The target is the SpoVG-like protein of Candidatus Deianiraea vastatrix.

Target sequence: MNDYVTEINIEIVKPQNGLIGFANIVIEGNIYLFGIAIYKKLNAEGYRLLYPKKNGFSLFHPINKETSIAIEEAIFSKLKSVINKSCEGYDRYNSDNNSSL

Starting nanobody, numbered sequentially along the chain: EVQLVESGGGLVRAGGSLRLSCAASLRTSTLRILAMGWFRQDPGKEREFVAAIARFSGRTSYPDSVKGRFTISKDNARNAVYLQMNNLKPEDTAVYYCAVIAYSVDVGELYDYWGQGTQVTVSS

This is the structural model for those sequences.
């Protein structure tokens, strides 16, 4: 059986206010979901997702915990892989700010 | 705020081609462009989706009415998007609008921004 999340594209952006990137995903090879924001948690380890909103309304979001967890696990696994590959460039940028925070 | 500057519209005979261009200028550091695209509108009709491209993945989307004839492309370094329109038909006559979907880091929401439009006229 295919995994629930069958394609993942992650774009790392310049960090700002906890935002570190975006994810676009394909559900079961059939539904393309665009614009999921990825945030680094401020007071804990790990990440969180914000599903896209416009004018105060959610455009899409998981409606149960099982689906939410499946999407999170897939995105965060891919994110960690992408971040590890970019650590050398990010380390130089981050080391300038490391001790000031 | 995003400012959009469009060019490339004009008059062409049926079967001809035109290439539209749109460049985006970001006036603040709190916006992230996620996608760019084109819509079109005839007077008295609803605005119609024509093409979109995701900024990062390059994934494109087209309605059946233009699929195979129109091609959207991007230049991320210039914050620009292009629409190659081939085999134009009189039905393609409209004002074409560039559009951007941006994420506001301050608000945590999506916003859309629109250009002023460029006229495309396809004569029989």
């Amino acid at each position: 059986m295919n995994d629930y999340v069958t394609e993942i594209n992650i774009e790392i952006v310049k960090p700002q206010n906890g935002l570190i990137g975006f994810a676009n995903i394909v559900i079961e090879g059939n539904i393309y979901l665009f614009g999921i924001a990825i945030y680094k948690k401020l007071n804990a380890e790990g990440y969180r997702l914000l599903y896209p909103k416009k004018n105060g309304f959610s455009l899409f979001h998981p409606i149960n915990k099982e689906t939410s967890i499946a999407i999170e696990e897939a995105i965060f696994s891919k994110l960690k892989s992408v971040i590890n590959k970019s650590c050398e460039g990010y380390d130089r940028y981050n080391s300038d700010n490391n001790s000031s925070l | 705020e995003v400012q959009l500057v469009e060019s490339g519209g004009g008059l062409v005979r049926a079967g001809g081609s035109l290439r539209l261009s749109c460049a985006a200028s970001l006036r603040t550091s709190t916006l992230r462009i996620l996608a760019m695209g084109w819509f079109r509108q005839d007077p008295g009709k609803e605005r119609e989706f024509v093409a979109a491209i995701a900024r990062f993945s390059g994934r494109t989307s087209y309605p059946d009415s233009v699929k195979g004839r129109f091609t959207i492309s991007k230049d991320n370094a210039r914050n620009a998007v292009y629409l190659q329109m081939n085999n134009l038909k009189p039905e393609d006559t409209a004002v074409y609008y560039c559009a951007v979907i941006a994420y506001s880091v301050d608000v945590g929401e999506l916003y859309d921004y629109w250009g002023q439009g460029t006229q495309v006229t396809v004569s029989s």

All structures and binding outcomes described here were predicted by computation, not measured.

Our calculations indicated that T30S/L34I/Y103I strongly disfavored complex formation relative to the starting design, the first baseline. In CDR1, T30 had grazed target Q16, and L34 had rested against target F22 and F34. In CDR3, Y103 had covered target L19, F22 and A37 and hydrogen-bonded to Y39. The variant could not be placed reliably, and no single mutation could be blamed.

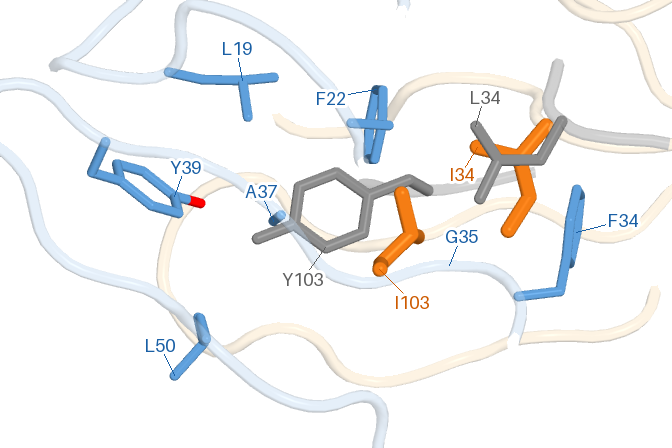
Y103I and L34I near target L19, F22, F34 and Y39, with old side chains gray, new ones orange and target residues blue. Throughout, dashed lines are the polar contacts of just the one model drawn; the text goes by what most predictions agree on, which may be fewer bonds.

By the model's reckoning, S57G/Y103L/D106I was a weaker binder than the baseline. Of the tyrosine's partners, L103 kept only target F22, and G57 in CDR2 gave up the serine's faint contacts. I106 settled against target N17 and binder F56 gained contacts, but these apparently did not compensate.

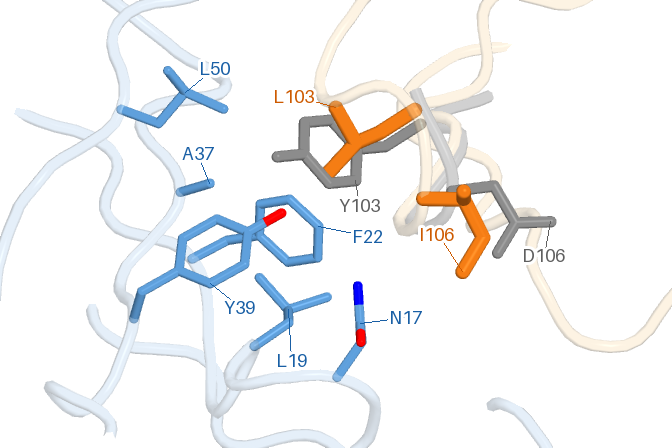
Y103L and D106I with target N17, L19, F22 and A37.

R59Y, in CDR2, was a predicted loss for binding. Both side chains lay against target Y32, so the contacts did not explain the result. Arginine's positive charge may have mattered, with target E7 nearby.

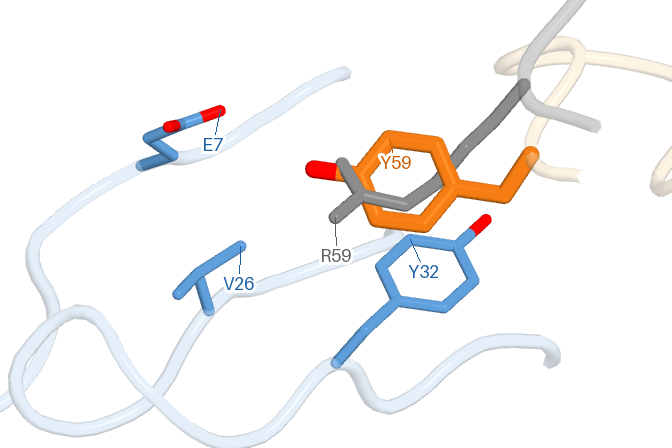
R59Y beside target E7, V26 and Y32.

Our calculations indicated that E109V, in CDR3, greatly disfavored complex formation. The glutamate had lain along target K53 and hydrogen-bonded to the backbone of N55 and G56. Valine's side chain cannot make such bonds, which probably explains why no dependable pose emerged.

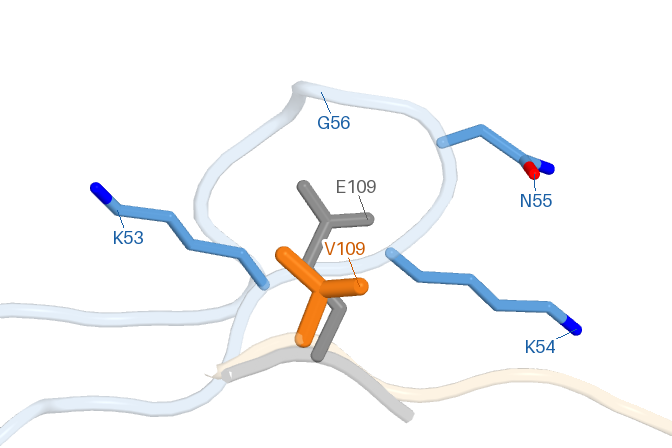
E109V at the target loop from K53 to G56.

The model rated R59I/L110F a weaker binder than the baseline. I59 still met target Y32. In CDR3, F110 kept the leucine's contact with target P52 and its backbone hydrogen bond to K53, and also reached G35. The contacts offered no clear cause, although the charge at 59 was again missing.

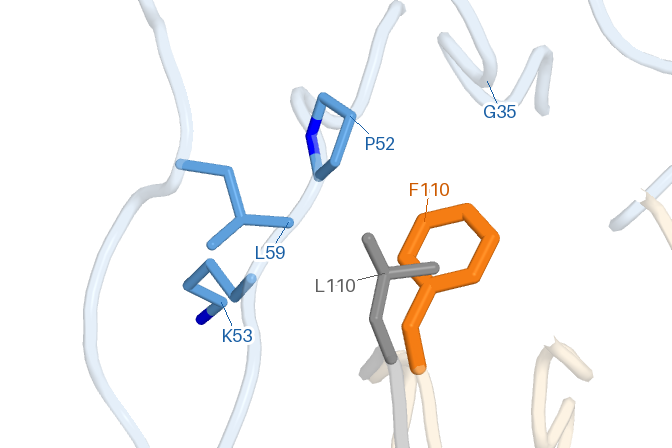
L110F among target G35, P52, K53 and L59.

L34Y/A54I/Y103L was a large predicted loss for binding, with no reliable pose. It put a bulkier residue where L34 had met target F22 and F34, enlarged a CDR2 alanine that had only brushed F34, and removed the ring at 103. These effects could not be separated.

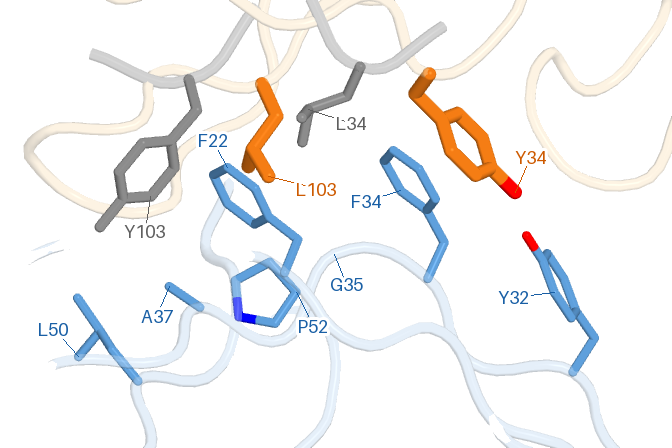
Y103L and L34Y near target F22, F34, A37 and L50.

E109L was calculated to disfavor complex formation heavily, again leaving the pose uncertain. Leucine is closer to glutamate in length than valine is, yet it did no better. This suggested that the target backbone at N55 and G56 needed a polar partner.

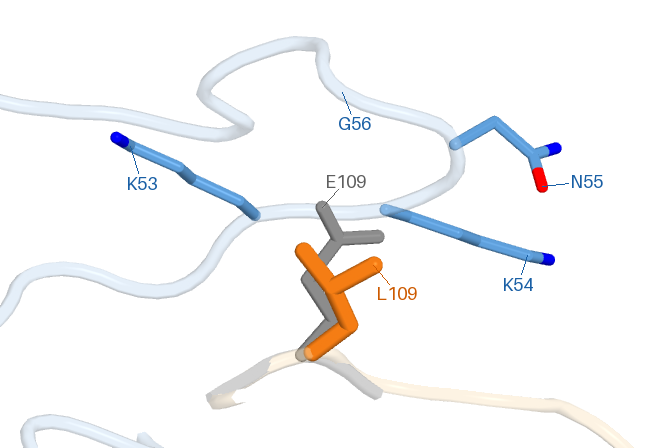
E109L beside target K53, K54, N55 and G56.

By the model's reckoning, R59K/D112L bound more weakly than the baseline. K59 kept the charge but lost steady contact with target Y32, while L112 in CDR3 traded a salt bridge with target K54 for a glancing touch. Either could have been responsible, and extra contacts from binder E109 did not offset them.

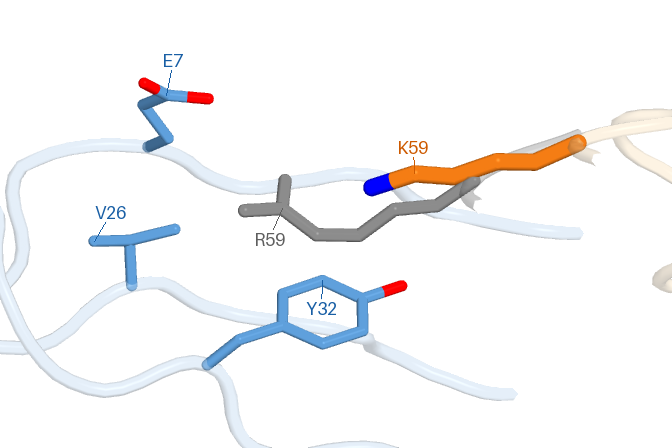
R59K near target E7, V26 and Y32.

T30S/L34I/L110V was a predicted loss for binding. S30 and I34 kept their predecessors' partners, while V110 held the backbone bond to target K53 but moved its side-chain contact from P52 to K54. Because T30S/L34I was compatible with a defined pose here, Y103I became the likelier cause of the first variant's larger loss.

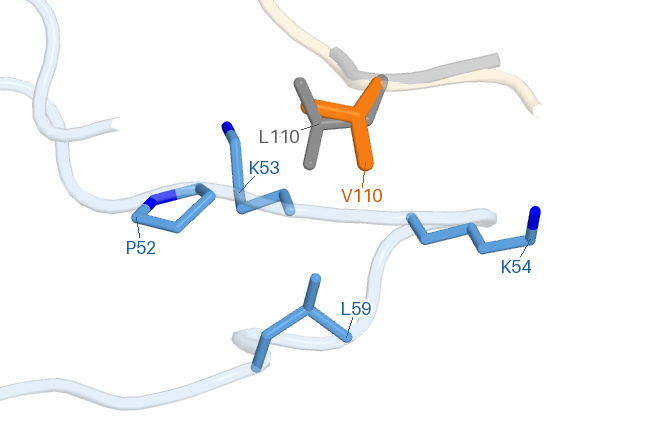
L110V with target P52, K53 and K54.

Our calculations indicated that A54S was about neutral toward complex formation, and the baseline stayed. Where alanine had skimmed target F34, serine hydrogen-bonded to target Y32, and binder F56 gained contact with F22. An added hydrogen bond can yield little because its partners must first shed water.

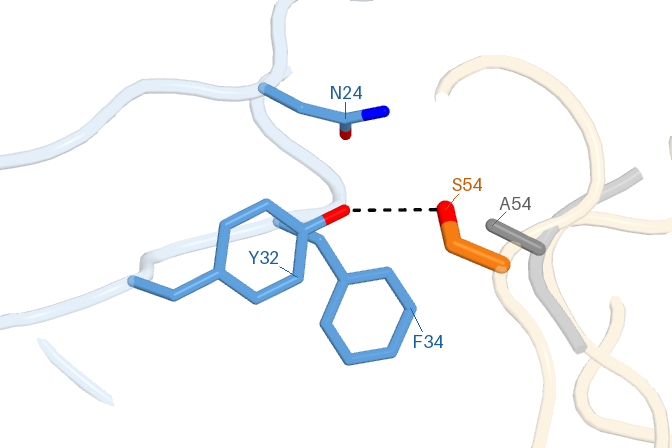
A54S beside target N24, Y32 and F34.

The model rated A54N/Y103F a stronger binder, and it became the baseline. F103 gave up the hydrogen bond to target Y39 but kept L19, F22 and A37 and added L50, suggesting that the ring mattered more than the hydroxyl on this nonpolar patch. N54 made only light contacts, while binder S57 gained a hydrogen bond to target Y32 and F56 met F22. Neither mutation was tested alone.

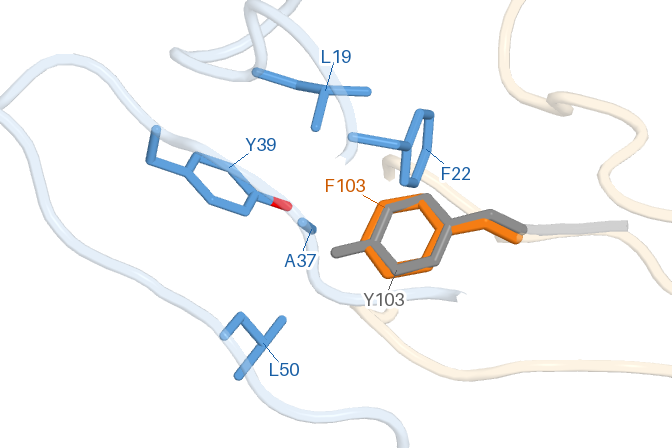
Y103F among target L19, F22, A37, Y39 and L50.

F103P/G108P/E109Y was a severe predicted loss for binding, and its pose could not be established. It removed both the ring at 103 and the glutamate that bonded to the target backbone, and replaced a glycine lying lightly against target L50. The prolines may also have distorted CDR3.

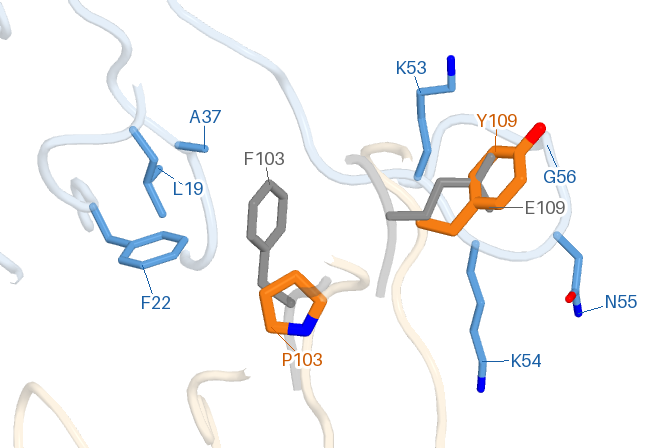
E109Y and F103P overlaid on the baseline pose, near target L19, F22 and K53 to G56.

Our calculations indicated that L110G strongly disfavored complex formation. The backbone hydrogen bond to target K53 survived, but the contact with P52 vanished. That bond alone was evidently insufficient, and glycine may also have loosened the loop.

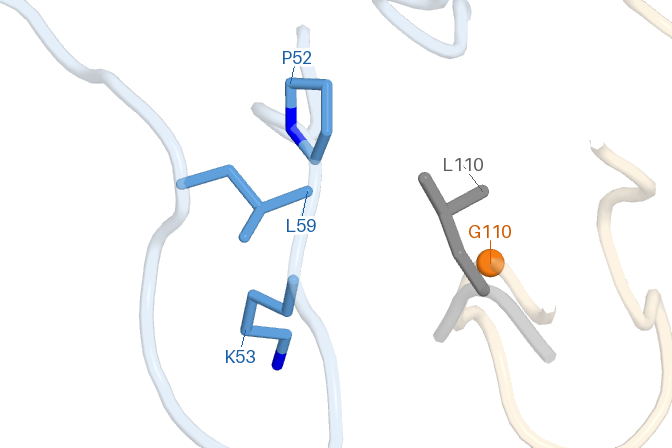
L110G beside target P52, K53 and L59.

By the model's reckoning, R32Y in CDR1 was a stronger binder than the baseline, and it was carried forward. Like the arginine, the tyrosine contacted target F22 and hydrogen-bonded to Q16 and the backbone of K14, but it also reached V13 and L19. The likely benefit was more nonpolar surface buried with no polar partner sacrificed. Elsewhere, binder V105 shifted from target N17 toward L19, and D112 drew against K54.

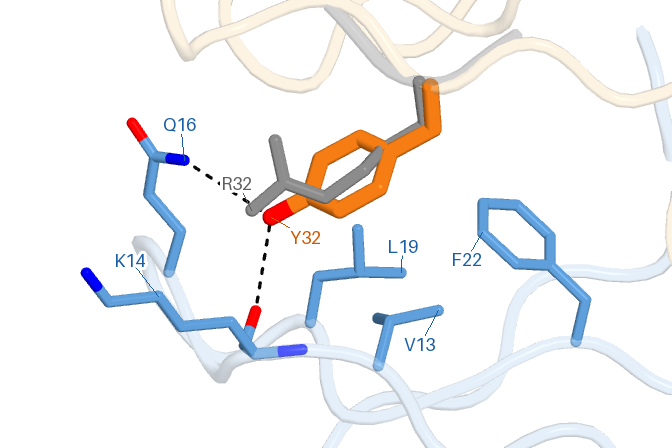
R32Y with target V13, K14, Q16, L19 and F22.

N54I/G108E/Y111E was a predicted gain for binding and became the baseline. I54 replaced a hydrogen bond that N54 had by then formed to target Y32 with nonpolar contact against target Y32 and F34. In CDR3, E108 supplied what glycine could not: a salt bridge to target R48, a hydrogen bond to Y39 and firmer contact with L50. Position 111 had no steady contact before or after. Binder R55 gained a salt bridge to target E11 and F56 reached N9 and I10, while R59 lost a bridge it had been making to E7. The credit could not be divided, but isoleucine at 54, also present in L34Y/A54I/Y103L, was clearly acceptable in this setting.

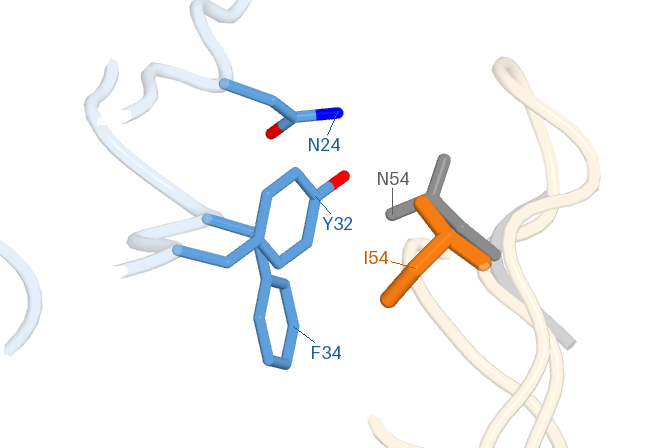
N54I beside target N24, Y32 and F34.

L34F was calculated to disfavor complex formation sharply. The new ring still met target F22 and F34 and added G35, but binder A35 lost contact with target F34, I54 with target Y32, and V105 with L19. The bulkier side chain probably pushed its neighbors off the surface, and the baseline stayed.

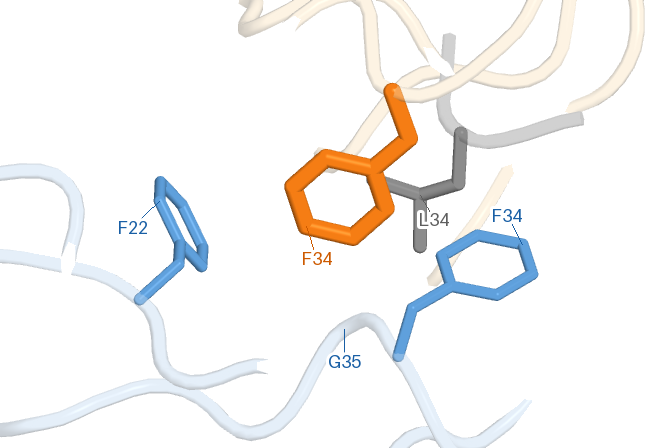
L34F against target F22, F34 and G35.

The best design carried R32Y/A54I/Y103F/G108E/Y111E. It was predicted to bind far better than the start, with a confidently modelled interface.

Final sequence: EVQLVESGGGLVRAGGSLRLSCAASLRTSTLYILAMGWFRQDPGKEREFVAAIIRFSGRTSYPDSVKGRFTISKDNARNAVYLQMNNLKPEDTAVYYCAVIAFSVDVEELEDYWGQGTQVTVSS

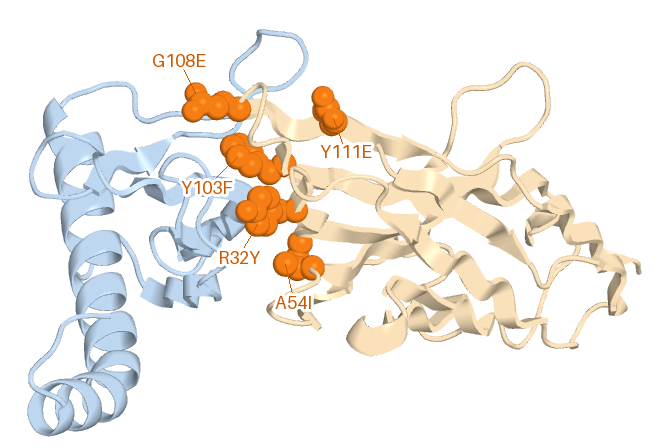
The whole final complex, with the target pale blue, the binder pale orange and side chains that differ from the start as orange spheres.

The predictions favored a binder that covered the target's nonpolar patch around L19, F22 and F34 with well-sized side chains. That meant an aromatic ring at binder 103, tyrosine at 32 to combine burial with hydrogen bonds, and leucine at 34. Position 54 was more tolerant, with isoleucine fitting against target Y32 and F34 in the best design.

Along the target loop from P52 to G56, the predictions favored glutamate at binder 109 for its bonds to the backbone, and leucine at 110 against P52. Complementary charges completed the modelled interface, pairing binder E108 with target R48, D112 with K54 and R55 with E11, though none was tested alone. Arginine at 59, against target Y32, was never bettered.

The changes to avoid, by these predictions, were nonpolar residues at 109, glycine at 110, aromatic bulk at 34 and, on evidence from combined mutations only, loss of the ring at 103. An extra contact was no guarantee of better predicted binding, especially when neighboring residues lost theirs.